# Reading an antibody interface on a DjlA N-terminal domain protein

The target is a co-chaperone DjlA N-terminal domain-containing protein from Pseudomonadota: MGEEVITLDTRLVMAASLIYMSSIDGTIAQQEWGQLKTVVGGDDDLLEAGLDYVRDTPLDKFLADAPALLNRDQRKCILLNVYDSLLSDGTIEPEEESLFDKFLEKFEFTRESIKNELDALFVKNNTKVIGI

The starting binder is an antibody Fv: VH: QVQLVETGGGLVQPGGSLRLSCEASEITNGRHVETWVRQAPGKGLEWVSLINLQDIISLSDSLKGRFTVSRDNSKNTMNLEMNSLRAGDTAVYYCARVIIRPYEQKWVWGQGTTVTVSS VL: AIQLTQSPSSLSASVGDRVTITCQATHDIGLNLNWYQQKPGKAPKLLIYDASNLQTGVPSRFSGSGFGTTFTFTISSLQPEDIATYFCHQIHRRRLIFGPGTKVEIK

Folding the sequences together gives this model.
């Protein structure tokens, strides 16, 4: 029980990816936690495991290990959910864009290869056109 | 509740060096953001440095090259190395911490340690 | 970069008065804004986190509201022990960003 090593798996890759991105600025605000909870299907234990993993694991090691656990559809799903989380903040900062580019590179995507999906996420999150 | 205690303040001559330490009263889950903030006499709060959950360190641009910060989670401490001190560095130095849990953001502040840079 | 401003910079009010302080951010920061009280010679004390959540042990006369770029801090009935400087604060890009503070005094 107390000597358990956190083993990276597909579900933990999703949670850790979101947490690496959300925590780079410092803390994770309540609004961001709500979004993360939605993506992980309400699994608070997975969010806790993700926090423990990020505490214990440098980003570059995570990005080296994670892709081998994922097929291409899973990689794309994670990339799009990570990018969606950034857009919900209203403005993506240069450091967040740079980190997202690292995710793309390690998951073997380019912005061109998922441009249509990224553009759709931008449209989805641009709720100001409705007056919200 | 966790309490933070800063130590290492004192009187130092211009050009001198000091090492400040921030020690927490309880061992936590290690998932926290830690920061140094200073307040010159009669002035507002000025950010000095931050260490995030991923151990990424940020320092105020005006203090880079003179100050460095480190964290030792096994000793539950954060340290601020201050070199080439100037009169403008005279301030009360506070450490602060937030422990990261889902849906929580709770800041804990120390009581501060005074640094005086004077001939 | 995000900057926080506060108004007024100082105020004087009578015991029992309603006091309101405004914090403005240069960018939309959602709910990511805290309010601190600092009494003379003391460390800052968190009163309100994430715009409107009252910290445990803080009297109910303190409240906050706001979203996006404009935030309001209110003391519903000023007490003598509320003499302090009040700061808005957030963390962004691994930096702590502070408002300049509002000094609250009793007439």
């Amino acid at each position: 029980m107390g000597e358990e090593v956190i083993t990276l798996d597909t579900r933990l890759v999703m949670a850790a990816s979101l947490i690496y991105m959300s925590s780079i600025d410092g803390t994770i605000a309540q609004q961001e936690w709500g979004q993360l909870k939605t993506v992980v299907g309400g699994d608070d234990d997975l969010l806790e495991a993700g926090l423990d993993y990020v505490r214990d694991t440098p980003l570059d090691k995570f990005l080296a290990d994670a892709p081998a656990l994922l097929n291409r559809d899973q990689r794309k799903c994670i990339l799009l959910n990570v990018y969606d989380s950034l857009l919900s903040d209203g403005t993506i900062e240069p450091e967040e864009e740079s980190l997202f580019d690292k995710f793309l590179e390690k998951f073997e995507f380019t912005r061109e290869s998922i441009k249509n999906e990224l553009d759709a996420l931008f449209v989805k999150n641009n709720t100001k056109v409705i007056g919200i | 509740q966790v309490q933070l205690v800063e130590t290492g303040g004192g009187l130092v001559q211009p050009g001198g060096s000091l090492r400040l330490s921030c020690e927490a009263s309880e061992i936590t889950n290690g998932r926290h953001v830690e920061t140094w903030v200073r307040q010159a006499p009669g002035k507002g709060l000025e950010w000095v440095s931050l260490i995030n959950l991923q151990d990424i360190i940020s320092l105020s641009d005006s203090l880079k090259g003179r100050f460095t910060v480190s964290r030792d989670n096994s000793k539950n401490t954060m340290n601020l190395e201050m070199n080439s001190l100037r009169a403008g560095d005279t301030a009360v130095y506070y450490c602060a911490r937030v422990i990261i849990r889902p849906y929580e953001q709770k800041w804990v502040w120390g009581q501060g340690t005074t640094v005086t840079v004077s001939s | 970069a995000i900057q926080l401003t506060q108004s007024p910079s100082s105020l004087s009010a009578s015991v029992g008065d309603r006091v309101t302080i405004t914090c403005q951010a240069t960018h939309d920061i959602g709910l990511n804004l805290n309010w601190y009280q600092q009494k003379p010679g003391k460390a800052p004390k968190l009163l309100i986190y994430d715009a409107s959540n009252l910290q445990t042990g803080v009297p109910s006369r303190f409240s906050g509201s706001g979203f996006g770029t404009t935030f309001t801090f209110t003391i519903s009935s000023l007490q003598p022990e509320d003499i302090a400087t009040y700061f808005c604060h957030q963390i962004h890009r691994r930096r702590l960003i502070f408002g300049p503070g509002t000094k609250v005094e009793i007439k």

The site combines helical surfaces, which carry Tyr20, Ile24, Trp33, Glu48, Leu51 and Arg55, with a loop running from Asp25 to Ala29 and an acidic patch at Glu93 and Glu95. Binder residues are labelled heavy or light, and numbering is sequential along each chain. Every structure here, and every gain, loss or tie, is computed rather than measured.

## 1. Light position 93

Histidine in place of light Arg93 seems to do nothing to predicted binding. The arginine forms a salt bridge with target Glu93. Histidine gives this up but hydrogen-bonds to Glu93, Glu95 and, through its backbone, Asp25, which may compensate. Arginine stays.

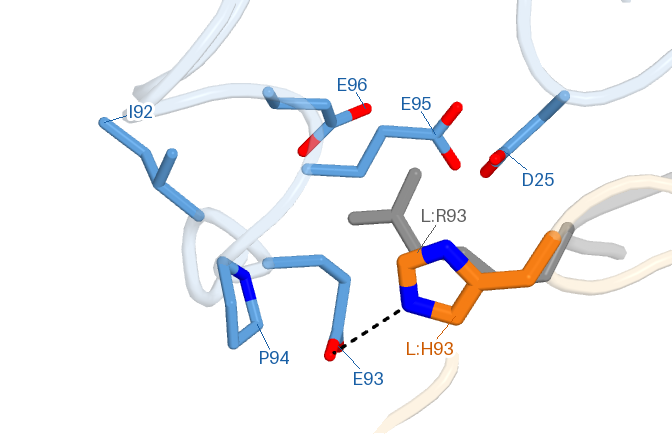
Light Arg93 (gray) and its histidine replacement (orange), with target Asp25, Glu93 and Glu95 (blue). The close-ups each come from a single predicted structure, whose polar contacts are dashed; some don't hold up in repeat predictions, and the text doesn't count them.

## 2. Heavy position 33

Where arginine replaces heavy Val33, predicted affinity falls steeply. Valine only grazes target Gly26 and Thr27. The variant yields no reliable model of the complex, so we can only infer that a long, charged side chain fits poorly against this loop. Valine stays.

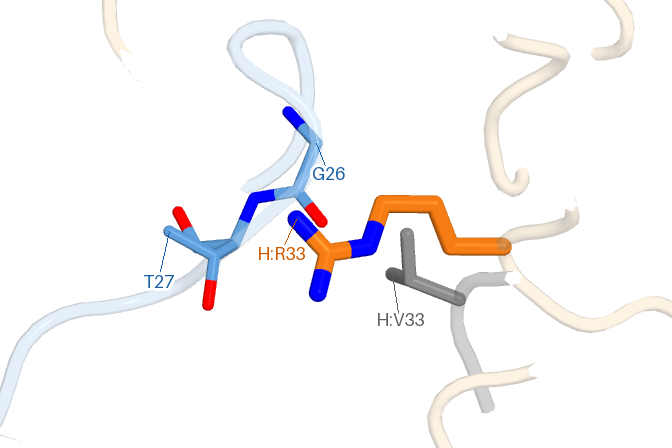
Arginine in place of heavy Val33, with target Gly26 and Thr27.

## 3. Light position 32

With arginine in place of light Asn32, contact with the target should strengthen. Asparagine makes no consistent contact, whereas arginine rests against target Ala29 and forms a salt bridge with Glu32. Its length and positive charge probably bring an unused carboxylate within reach. This candidate becomes the best design so far.

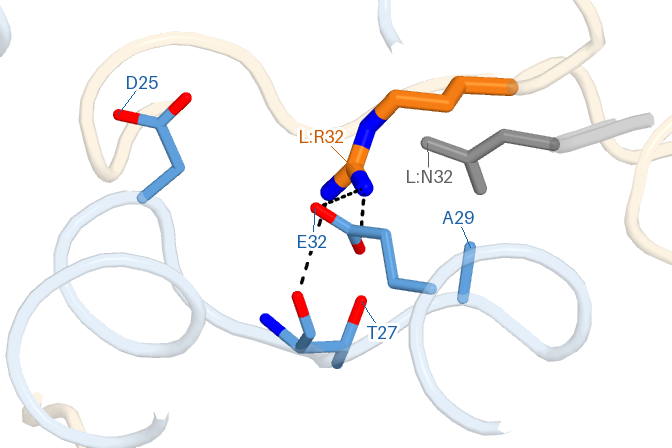
Arginine in place of light Asn32, with target Ala29 and Glu32.

## 4. Heavy positions 30 and 33

The thing to know about asparagine in place of heavy Gly30, together with tyrosine in place of heavy Val33, is that the pair weakens the predicted interaction. Both original residues make only glancing contact. Asparagine now hydrogen-bonds to target Asp56, and tyrosine to the backbone of Ser23 and Gly26.

However, heavy Arg31 shifts toward target Arg55 and Pro58, losing its salt bridge with Glu48. New contacts may be paid for by disturbing old ones, though neither substitution can be singled out. Both are dropped.

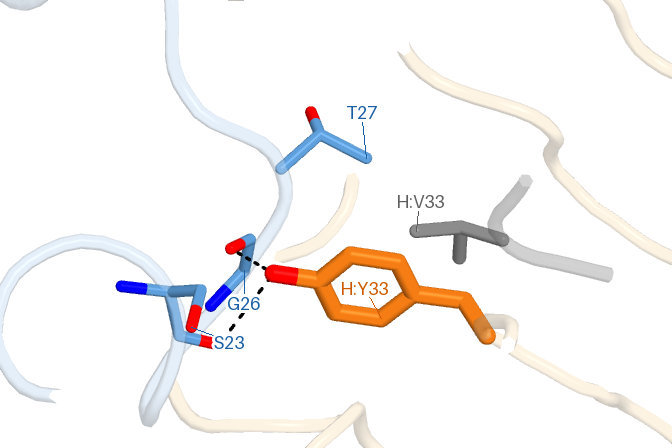
Tyrosine in place of heavy Val33, with target Ser23, Gly26 and Thr27.

## 5. Heavy position 52

With threonine in place of heavy Asn52, predicted binding is far weaker than in the best design so far. Asparagine hydrogen-bonds to the backbone of target Ile24, and the shorter, branched threonine may be unable to do the same. No dependable pose emerges to check this. Asparagine stays.

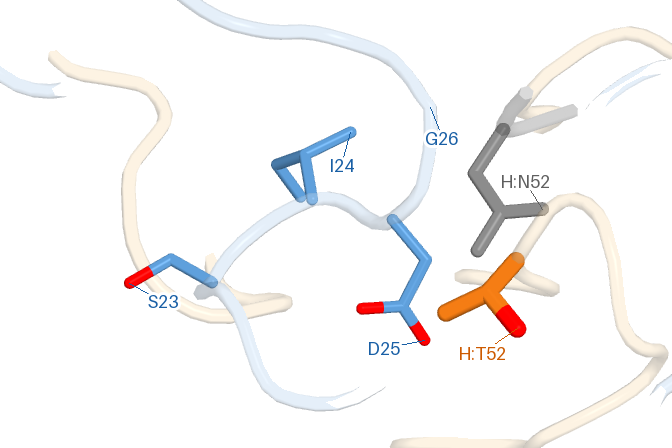
Threonine in place of heavy Asn52, with target Ser23 through Gly26.

## 6. Light position 31

Glutamate in place of light Leu31 seems to help predicted binding. Leucine only brushes target Gln31. Glutamate lies along Ala29, Gln30 and Gln31, hydrogen-bonding to the backbone of both glutamines. A polar side chain plausibly suits this polar stretch better than a greasy one. The substitution is carried forward.

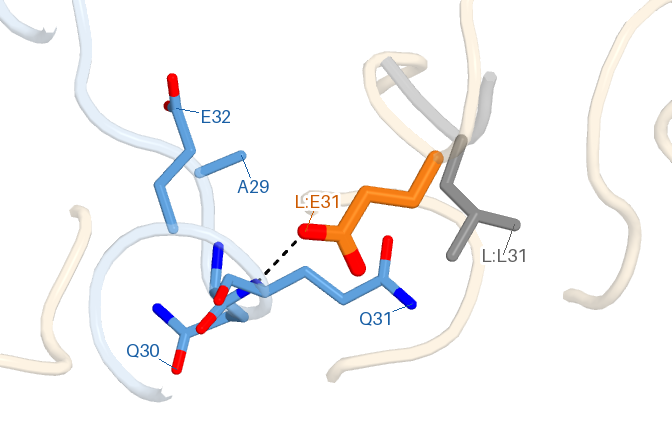
Glutamate in place of light Leu31, with target Ala29, Gln30 and Gln31.

## 7. Heavy positions 54 and 98

Where leucines replace both heavy Gln54 and heavy Val98, predicted affinity climbs. At position 54, hydrogen bonds to target Ser23 and the Tyr20 backbone give way to packing across Tyr20, Ser23 and Ile24. At position 98, the longer leucine settles against Thr27, which valine scarcely reaches. Better burial of nonpolar surface is a likely reason, but the credit cannot be divided. Both are carried forward.

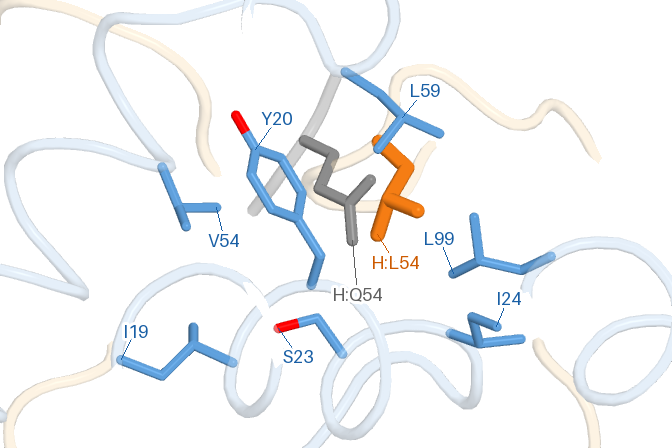
Leucine in place of heavy Gln54, with target Tyr20, Ser23 and Ile24.

## 8. Heavy position 31 and light position 50

With leucine in place of heavy Arg31 and histidine in place of light Asp50, contact with the target should weaken greatly. In the best design so far, the arginine makes two hydrogen bonds to the backbone of target Arg55 and leans on Pro58. Leucine merely packs against Leu51 and Arg55, while histidine keeps aspartate's contact with Gln30 and adds Ala29. The lost hydrogen bonds are a plausible cause, although the pair is tested together. Neither substitution is kept.

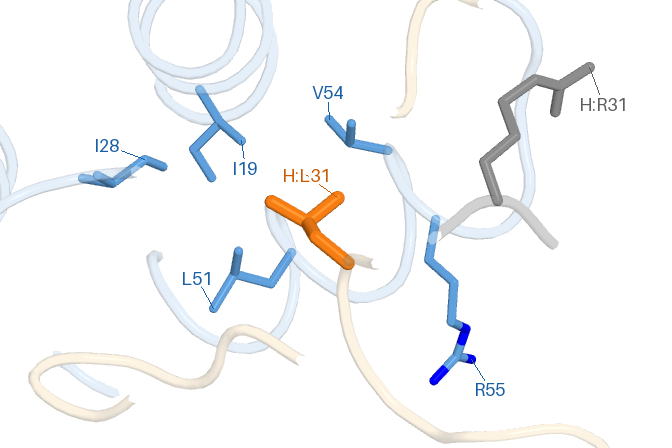
Leucine in place of heavy Arg31, with target Leu51, Val54 and Arg55, and the old binder laid onto the new pose.

## 9. Heavy position 101 and light position 93

Glutamate in place of heavy Arg101, combined with tyrosine in place of light Arg93, weakens the predicted interaction. At heavy position 101, a salt bridge with target Glu48 becomes a close approach of two negative charges. Tyrosine trades the salt bridge with Glu93 for packing and hydrogen bonds at Glu95. Since histidine is tolerated at light position 93, repulsion is the likelier explanation, though it is not isolated. Both arginines stay.

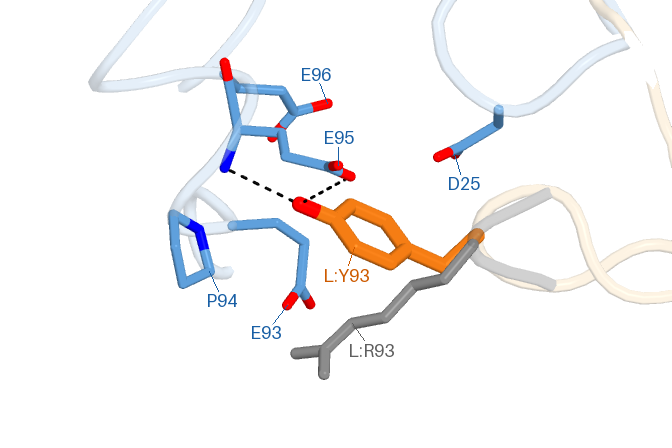
Tyrosine in place of light Arg93, with target Glu93 and Glu95.

## 10. Heavy position 102

In the variant with glycine in place of heavy Pro102, predicted binding is weaker than in the best design so far. Proline sits against target Trp33, Leu47 and Glu48, a surface glycine hardly touches. The neighbours suffer too: heavy Arg101 loses its salt bridge and heavy Tyr103 loses two hydrogen bonds. Removing the side chain probably leaves a gap and loosens this third heavy-chain loop. Proline stays.

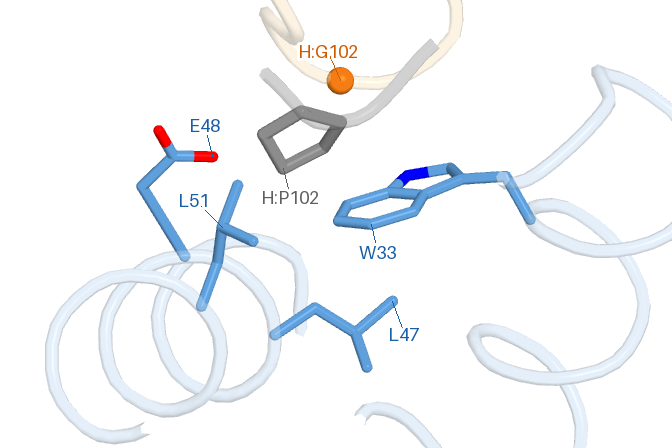
Glycine in place of heavy Pro102, with target Trp33, Leu47 and Glu48.

## 11. Heavy position 54 and light position 31

Glutamine in place of heavy Leu54, with leucine in place of light Glu31, seems to hurt predicted binding. Both restore starting residues. Glutamine regains its hydrogen bond to the target Tyr20 backbone but no longer packs against Ser23 or Ile24, and leucine loses glutamate's contacts from Ala29 to Gln31. This agrees with candidates 6 and 7 without separating the two positions. Both reversions are dropped.

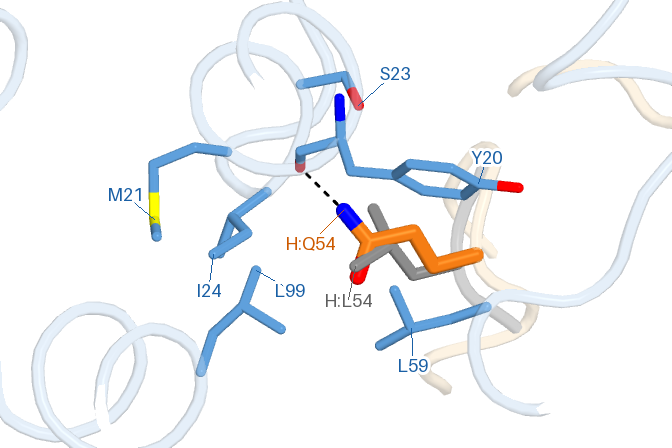
Glutamine in place of heavy Leu54, with target Tyr20, Ser23 and Ile24.

## 12. Light position 94

Where phenylalanine replaces light Arg94, predicted affinity slips. The ring preserves packing against target Ile24, Asp25 and Glu95, and the backbone hydrogen bond with Asp25 survives. What disappears is the salt bridge with Glu95 and the hydrogen bond to the Ile24 backbone. Bulk alone appears insufficient in this acidic corner. Arginine stays.

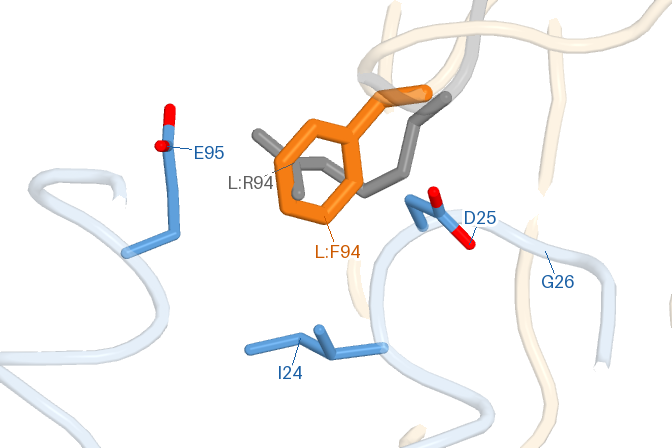
Phenylalanine in place of light Arg94, with target Ile24, Asp25 and Glu95.

## 13. Heavy position 102

With leucine in place of heavy Pro102, binding should persist about unchanged. Leucine keeps contact with target Trp33 and Leu47 and touches Asp44 instead of Glu48. Heavy Arg101 loses its salt bridge, but heavy Tyr103 gains a hydrogen bond to Asp44. Set beside glycine, this suggests that a nonpolar side chain matters more than proline's rigidity. Proline is retained.

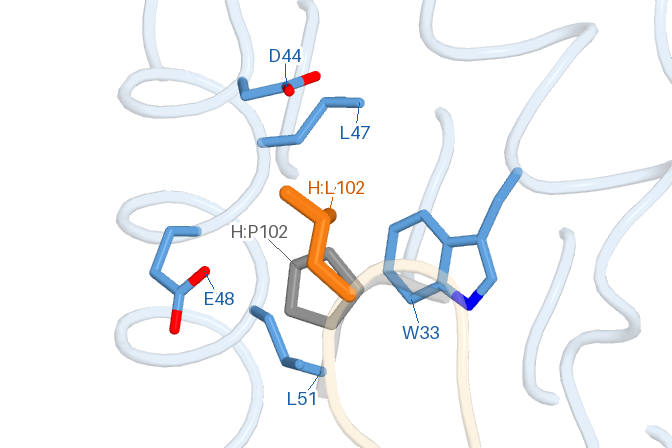
Leucine in place of heavy Pro102, with target Trp33, Asp44 and Leu47.

## 14. Heavy position 31

The thing to know about aspartate in place of heavy Arg31 is that it sharply weakens the predicted interaction. An acid might look well matched to target Arg55, yet it only packs there and forms no salt bridge. The hydrogen bonds to the Arg55 backbone and the contact with Pro58 vanish, as they do with leucine. Arginine's reach and hydrogen-bond donors appear to be what counts, and it stays.

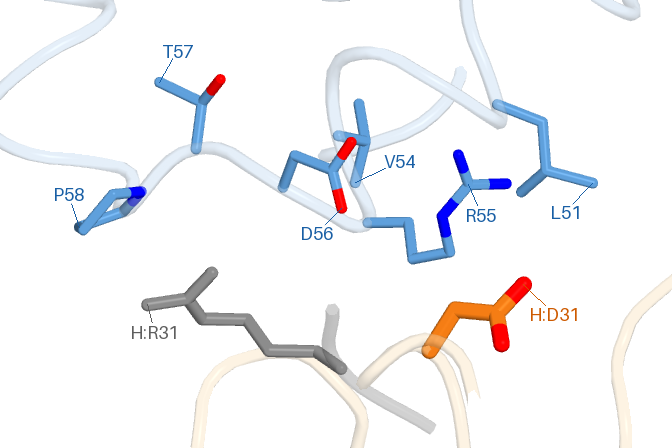
Aspartate in place of heavy Arg31, with target Arg55 and Pro58.

## 15. Heavy position 100

With valine in place of heavy Ile100, predicted binding is about as strong as in the best design so far. One carbon smaller, valine loses contact with target Trp33 but keeps the packing against Leu51 and the backbone hydrogen bond to Arg55. Those two contacts may be enough. Isoleucine stays.

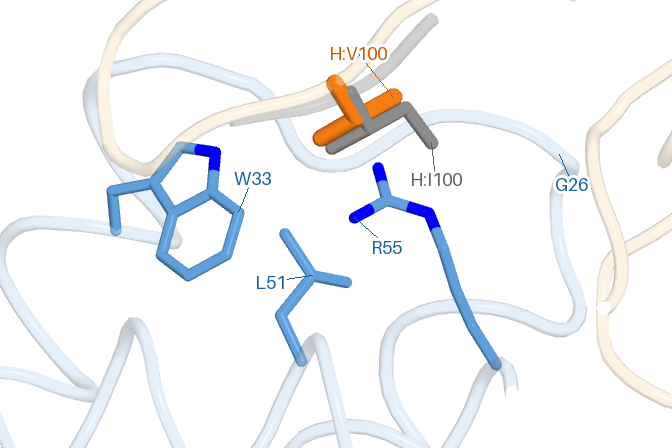
Valine in place of heavy Ile100, with target Trp33, Leu51 and Arg55.

## 16. Light position 31

Serine in place of light Glu31 seems to make no real difference to predicted binding. Glutamate's packing and its hydrogen bonds to target Gln30 and Gln31 disappear, and serine makes no lasting contact, so the contacts do not explain the tie. The gain in candidate 6 may owe more to removing an exposed leucine than to adding those bonds. Glutamate stays.

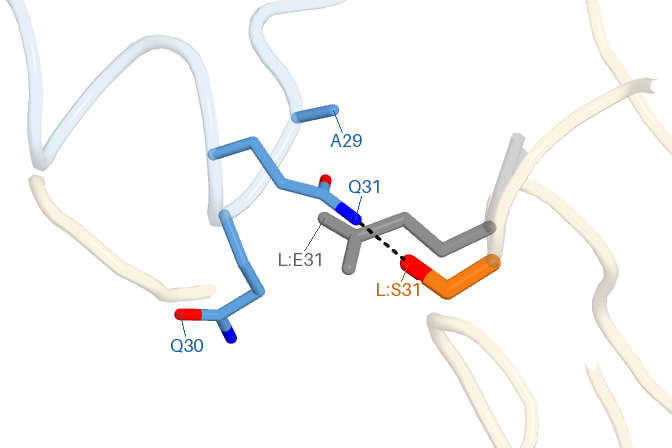
Serine in place of light Glu31, with target Ala29, Gln30 and Gln31.

## The final design

Candidate 7 is the best overall, carrying heavy Leu54 and Leu98 and light Glu31 and Arg32. Its interface is modelled with confidence, and it is predicted to bind far better than the starting design.

Final sequence: VH: QVQLVETGGGLVQPGGSLRLSCEASEITNGRHVETWVRQAPGKGLEWVSLINLLDIISLSDSLKGRFTVSRDNSKNTMNLEMNSLRAGDTAVYYCARLIIRPYEQKWVWGQGTTVTVSS VL: AIQLTQSPSSLSASVGDRVTITCQATHDIGERLNWYQQKPGKAPKLLIYDASNLQTGVPSRFSGSGFGTTFTFTISSLQPEDIATYFCHQIHRRRLIFGPGTKVEIK

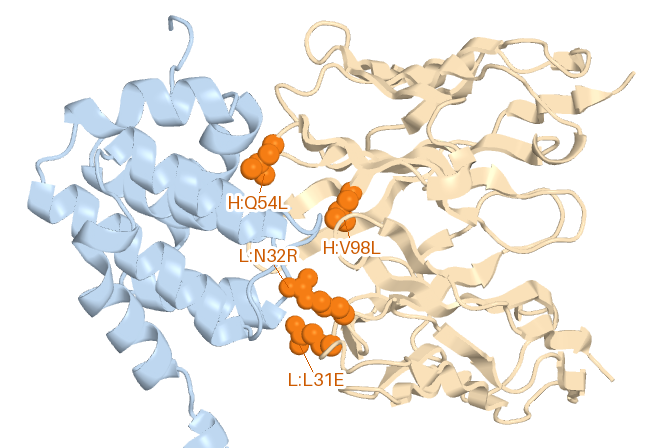
The final complex, with the target pale blue, the binder pale orange and the side chains that differ from the start as orange spheres.

## What this target wants

The predictions favor keeping two hydrogen-bonding anchors: heavy Arg31 at the backbone of target Arg55, and heavy Asn52 at the backbone of target Ile24. They also favor positive charge facing the target's acids, with light Arg32 at Glu32, light Arg94 at Glu95 and, less certainly, heavy Arg101 at Glu48. Light position 93 accepts arginine or histidine.

Nonpolar side chains are favored between these anchors. Heavy Leu54 and Leu98, supported as a pair, cover target Tyr20, Ile24 and Thr27. Isoleucine or valine at heavy position 100 meets Leu51, and proline or leucine at heavy position 102 meets Trp33 and Leu47. Light position 31 does best with a polar residue, either glutamate or serine.

The predictions argue against shortening the anchors, replacing light Arg94 with a nonpolar ring, or stripping heavy position 102 to glycine. An acid beside target Glu48 looks risky, as does a large side chain at heavy position 33, where a small valine sits against target Gly26.